# Fitting a helical minibinder to a surface rich in aromatic rings

How do you fit helices against a surface where bulky aromatic rings alternate with exposed backbone and scattered charges? That is the problem posed by this site on a DUF6705 domain-containing protein from Chryseobacterium. Our binder has 77 residues and three helices. Every verdict on binding here comes from scoring a predicted interface, so both structures and outcomes are computed rather than measured.

Target sequence: MQKNIFILFIFFYSYIAGQKFPIKRTFDYSKWYIIKGKDLKRGDYFKDKKGKYNPYIGTWYYKENDLVFILKLQKVQFLFASKDNKSYYWWYMDRMVSTFKIIKDNIVLIDNLNAPAINTSYQKDKKEKDQYGSFMMGVDENSLGGQLRDTNLKYFYAYIYYNNIDDKIKIKLNKISSCKYSAMQNEPLCLIPNEIELSRYKSDN

Starting binder: DNDRRFRLFVEAAERARALVNDPEITLDDLFDEMNRVAAELQAAEDAGASPDEIERLRFELMVYEIAIHFMAFERRR

Co-folded model of the target and the binder:
Amino acid sequence: MQKNIFILFIFFYSYIAGQKFPIKRTFDYSKWYIIKGKDLKRGDYFKDKKGKYNPYIGTWYYKENDLVFILKLQKVQFLFASKDNKSYYWWYMDRMVSTFKIIKDNIVLIDNLNAPAINTSYQKDKKEKDQYGSFMMGVDENSLGGQLRDTNLKYFYAYIYYNNIDDKIKIKLNKISSCKYSAMQNEPLCLIPNEIELSRYKSDN
Amino acid sequence: DNDRRFRLFVEAAERARALVNDPEITLDDLFDEMNRVAAELQAAEDAGASPDEIERLRFELMVYEIAIHFMAFERRR
Repeated sequence: MQKNIFILFIFFYSYIAGQKFPIKRTFDYSKWYIIKGKDLKRGDYFKDKKGKYNPYIGTWYYKENDLVFILKLQKVQFLFASKDNKSYYWWYMDRMVSTFKIIKDNIVLIDNLNAPAINTSYQKDKKEKDQYGSFMMGVDENSLGGQLRDTNLKYFYAYIYYNNIDDKIKIKLNKISSCKYSAMQNEPLCLIPNEIELSRYKSDN
Repeated sequence: DNDRRFRLFVEAAERARALVNDPEITLDDLFDEMNRVAAELQAAEDAGASPDEIERLRFELMVYEIAIHFMAFERRR
């Protein structure tokens, strides 16, 4: 009895140490759709208990001619927080976030591949770069949807699906504004074809 | 049909952004709408509603879910 209680306290304190506001209630992600906003409490956590994001986790590689695109997908325990005039909320949800690297003609045009994963909408410093996260969410059982952004505020909606037969992902991009040839070195996401297939990349080490 | 699902996702994301840009819409409003649509979808599925009605409700649900993600991410003031 005392040994089991001590183990529970250790696990509980481990969860608290890494967060601004402790997690108090944990739900399966499916409860997200039925919880009312007024019943949402600080420290609520909507967890991917079934591991629907797991096949996408990793580093993915695309090369065609002199264009290389490396995409890293990570699952994070994301803190949703706001202090706007109309509401104040503070809850956690499992979310996919992405970082990437683009090389054209052996020149690195963008590389945030190893940047710390953005794991909160709450930013004390309010730095602009901290707000330019790429993110993905589940759209259905077999796909993710979200945004890819570069440092020049260019972003595209991205739709990703996983093929478990050959362990590949396909990405479809919706380019919101026209990509001009003269701007492509400043907007490296414009170089990526609208539909590509990526293979799982070996460890960065 | 991944092309169709992709275009539906893009349309839903654009509608969600319009919701988030409306200063009168609150996070509680978005949860209320998501809950309403989720309940309607469940009822339609239980009743054996047409595939078109199921798809319409799933699209509407996606709009509100994306909007909640956008509001929480982009309204950090």

## D3V and F9M

What happens when the first helix takes D3V and F9M? The predicted effect is strongly negative. Originally, D3 forms a salt bridge with target K172, and F9 lies against target V139, G145, G146 and Y159. The mutant cannot be placed reliably, leaving its contacts and each mutation's share of the damage unknown.

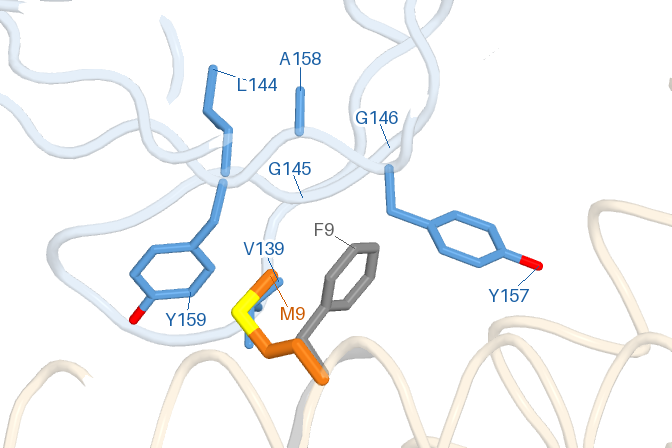
F9M laid onto the earlier pose, with the old side chain gray, the new one orange, and target residues including G145, G146 and Y159 blue. Only one of the repeated predictions is pictured each time, with dashes for its possible hydrogen bonds; the text goes by what most predictions agree on, which may be fewer bonds.

## F9Y and E14P

How about F9Y with E14P? This pair is expected to reduce affinity sharply, and again no reliable pose emerges. Tyrosine adds a hydroxyl to the ring covering the target's glycines. E14 only grazes target Y157, but proline could disrupt the first helix. Either mutation may be responsible.

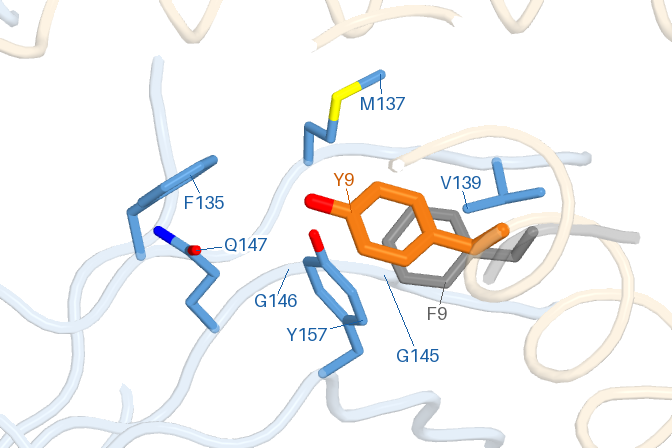
F9Y laid onto the earlier pose, near target V139, G145 and G146.

## N2D

Does N2D suit the start of the first helix? The mutant scores below the starting design. Aspartate keeps the contact with target Y161 and adds a backbone hydrogen bond to it, while binder H69 loses target F80. These contacts do not clearly explain the decline.

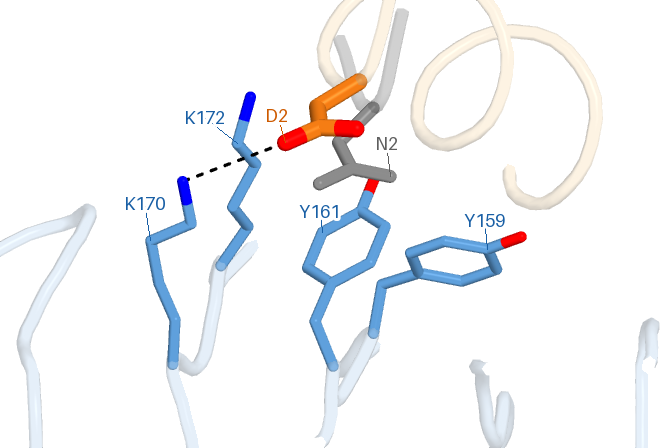
N2D beside target Y159, Y161 and K172.

## F6I

Can F6I replace a first-helix ring with a branched chain? It is predicted to destabilize the complex greatly. Isoleucine still touches target Y159 and K172 but misses L173 and N174, suggesting that the ring's reach matters. Hydrogen bonds to target Q147 and S121 also disappear, although new contacts form with Y157.

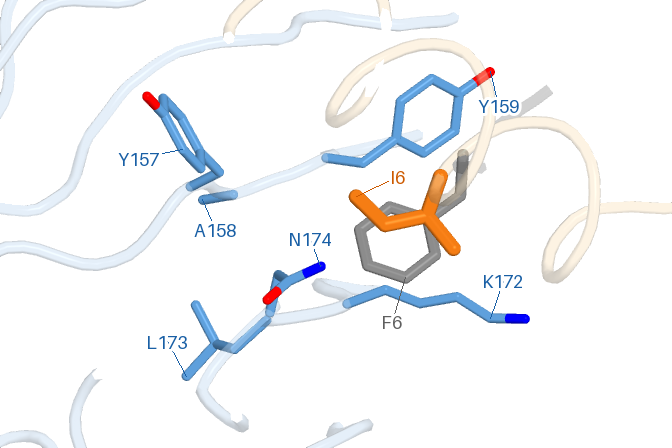
F6I against target Y159, K172, L173 and N174.

## N35H and E65P

What do N35H and E65P do in the second and third helices? Predicted affinity stays about the same. Position 35 loses hydrogen bonds to the target's Y33 and I35 backbone, and position 65 loses those to target Y29 and Y33. Both still rest against the target, so these bonds appear dispensable. Neither mutation is kept.

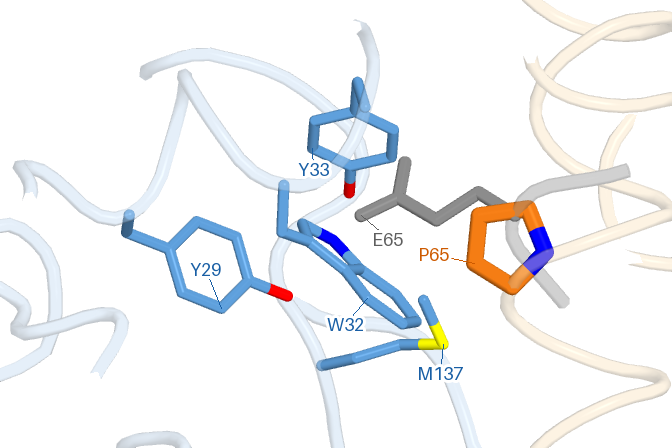
E65P near target Y29, W32, Y33 and M137.

## R5N and A72W

How does the binder take R5N with A72W? It scores far below the start. In the first helix, a salt bridge to target D140 becomes a hydrogen bond. In the third, tryptophan reaches target Y89, while binder L27 and I68 lose target Y89 and W91, respectively. Lost charge pairing and crowding are both plausible causes.

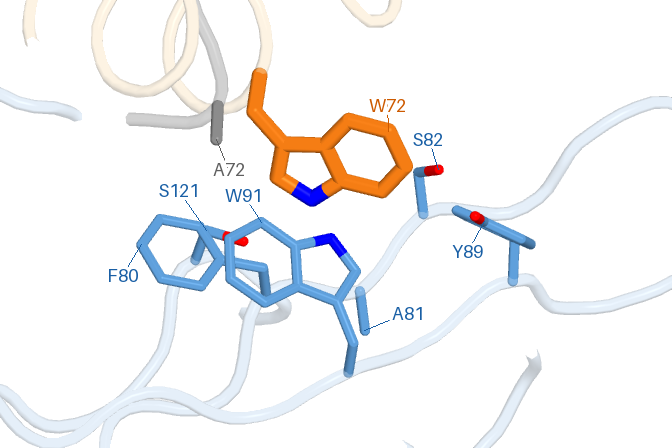
A72W among target F80, Y89, W91 and S121.

## M34I

Does branching the second helix's side chain with M34I matter? The predicted effect is neutral, and the starting design stays. Isoleucine lies against target W32 and Y33 as methionine does, suggesting that these rings accept either hydrophobic shape.

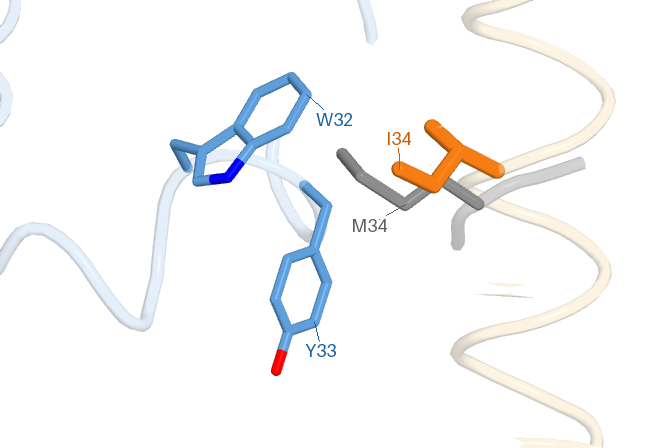
M34I beside target W32 and Y33.

## E65F

What if E65F trades a charge for a ring? Expected affinity hardly moves, and the mutation is left behind. Phenylalanine gives up hydrogen bonds to target Y29 and Y33 and settles against Y29, W32, M93 and M137. Together with the proline mutant, this points to a tolerant position.

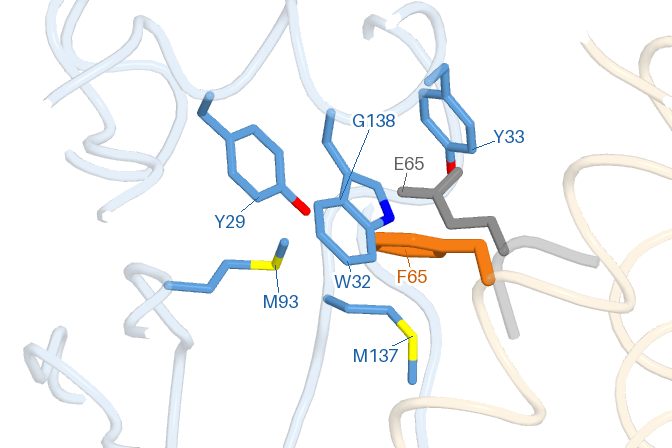
E65F among target Y29, W32, M93 and M137.

## N2H

What does N2H bring to the tip of the first helix? It is expected to enhance affinity, giving a new best design so far. Asparagine leans on target Y161, whereas histidine also touches target Y159 and hydrogen bonds to it. A polar ring probably suits these tyrosines by offering both a flat face and a bonding partner.

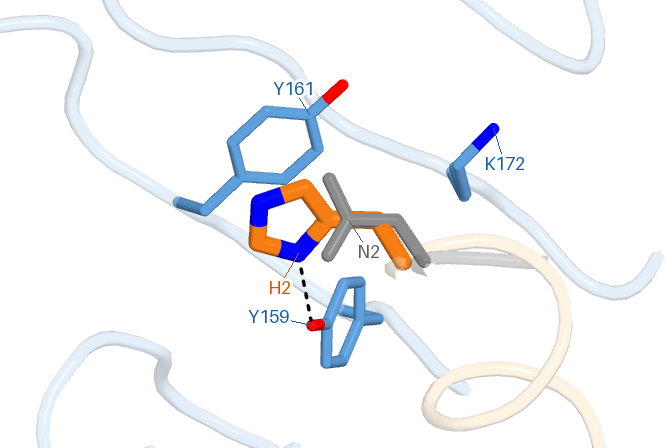
N2H beside target Y159, Y161 and K172.

## D3Y and D28Y

With H2 in place, how do D3Y and D28Y fare? The pair is predicted to destabilize the complex severely. Y28 gives the second helix a contact with target Y89, but Y3 merely brushes target K172, and binder H2 loses target Y159. Both mutants lacking the D3 salt bridge do poorly, though neither isolates its role.

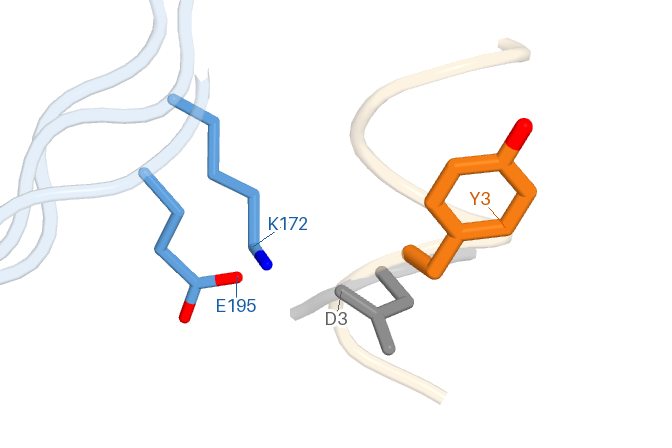
D3Y near target K172 and E195.

## F70W and R76Q

Do F70W in the third helix and R76Q in the tail make a difference? They score about level with the best design so far and are dropped. Tryptophan keeps target Y157 and adds Q147, while glutamine sits more closely against target S121. Extra contact need not raise predicted affinity.

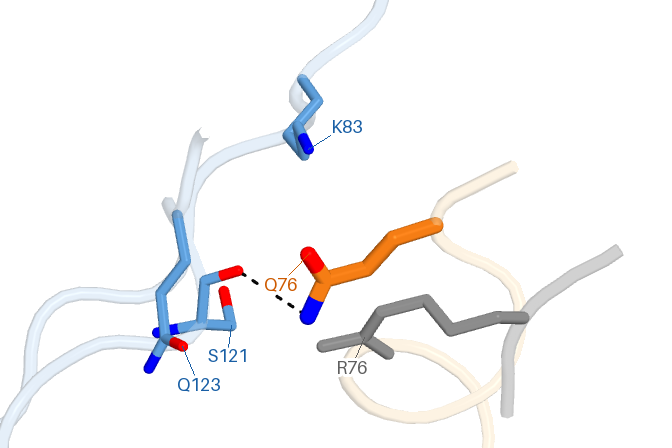
R76Q near target S121 and Q123, with the old binder laid onto the new pose.

## F9A

What follows from F9A alone? The predicted effect is large and negative. Phenylalanine covers target G145 and G146, whereas alanine only skims target Y159. Glycines leave their backbone open to a flat ring, and a methyl group is probably too short to fill that space.

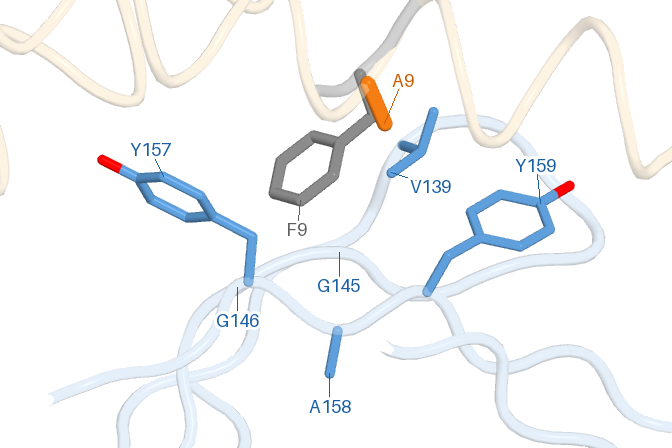
F9A facing target G145, G146 and Y159.

## F6Y and F73T

How does F6Y combine with F73T? The pair is predicted to stabilize the complex, and both join H2 in the best design so far. Y6 preserves the ring's contacts and adds hydrogen bonds to the backbone of target L173 and N174. In the third helix, the smaller T73 keeps target F78 and exchanges R95 and S134 for F80 and S121. Binder L27 and D28 also gain hydrogen bonds to target D84 and Y89, respectively. Either mutation, or both, could supply the benefit.

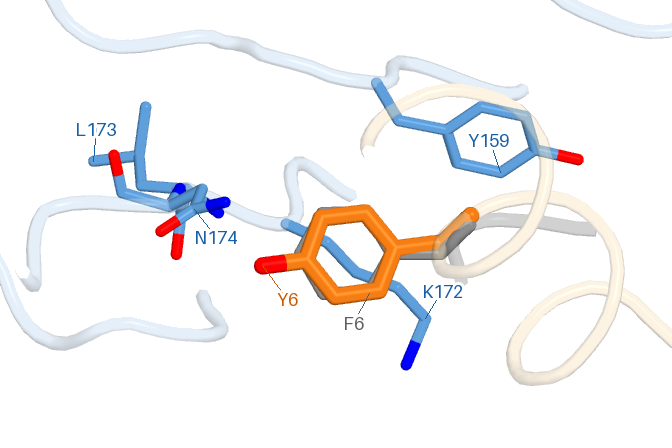
F6Y against target Y159, K172, L173 and N174.

## E14K

Does reversing a first-helix charge with E14K register? Predicted affinity is essentially unchanged, and E14 stays. Glutamate rests on target Y157, while lysine scarcely reaches Y157 or N174, so this contact seems to contribute little.

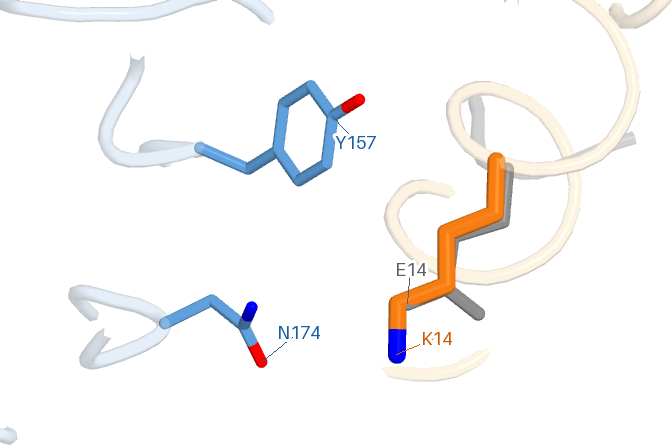
E14K near target Y157 and N174.

## M62R

What about M62R in the third helix? It scores on a par with the best design so far and is not retained. Methionine only grazes target V139, whereas arginine lies against it and hydrogen bonds to the G138 and V139 backbone. The cost of taking a charge away from water may offset those bonds.

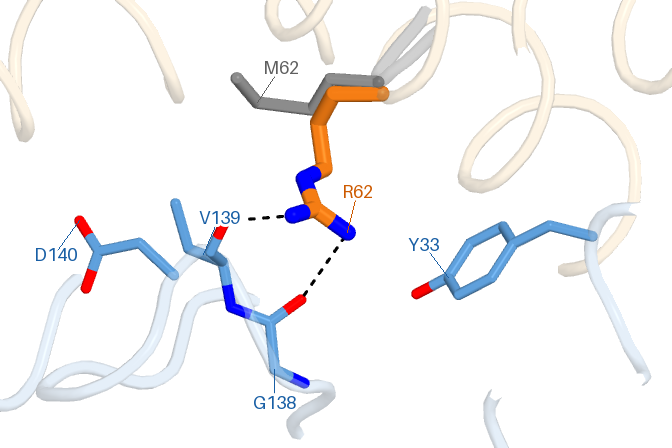
M62R beside target G138, V139 and D140.

## A13V

How does the first helix respond to A13V? The mutation is expected to reduce affinity. Both side chains touch target Y157, but with valine, binder R17 loses its hydrogen bond to target Q147 and binder H69 leaves target W32, while new bonds form with target R95. The added bulk may shift how the helices sit.

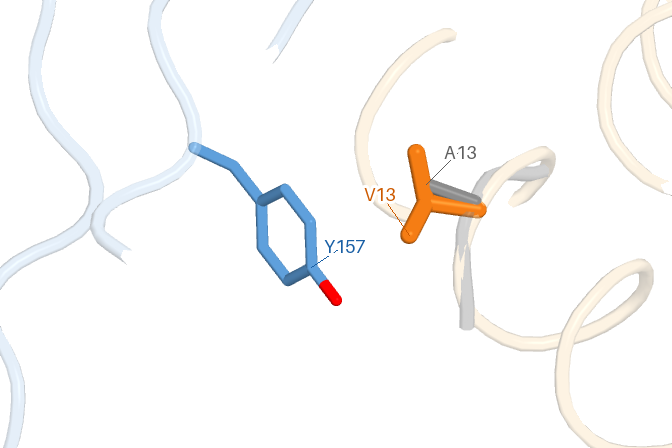
A13V against target Y157.

## The design with N2H, F6Y and F73T

The best design overall carries N2H, F6Y and F73T. It scores above the start, and its interface is predicted with confidence.

Final binder: DHDRRYRLFVEAAERARALVNDPEITLDDLFDEMNRVAAELQAAEDAGASPDEIERLRFELMVYEIAIHFMATERRR

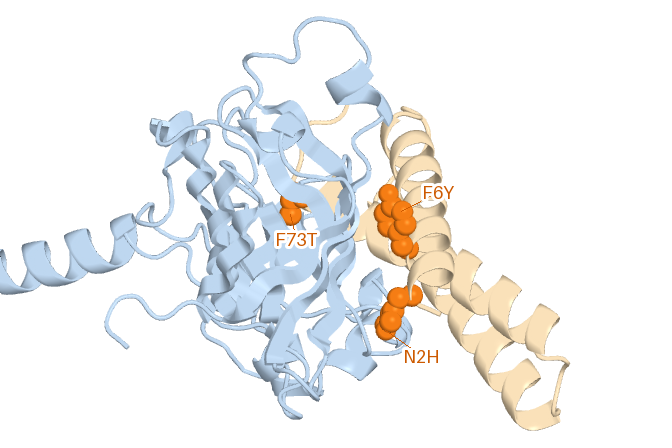
The whole final complex, with the target pale blue, the binder pale orange, and the side chains changed by N2H, F6Y and F73T as orange spheres.

## What this target wants from a binder

The predictions place the clearest demands on the first helix. They favor histidine at position 2 against target Y159 and Y161, an aromatic ring at 6 reaching target L173 and N174, phenylalanine at 9 over target G145 and G146, and a small residue at 13 beside target Y157. Tyrosine at 6 and threonine at 73 are supported as a pair. The salt bridges from D3 to target K172 and from R5 to target D140 look worth keeping, although that evidence comes from double mutants.

The other helices cover target W32, Y33, Y89 and W91, using hydrophobic residues such as F31, M34 and I68, and the predictions allow some latitude at binder positions 34, 62 and 65. They disfavor losing the rings at 6 or 9, aspartate at 2 and valine at 13. Proline at 14 and tryptophan at 72 are also suspect, though neither is tested alone.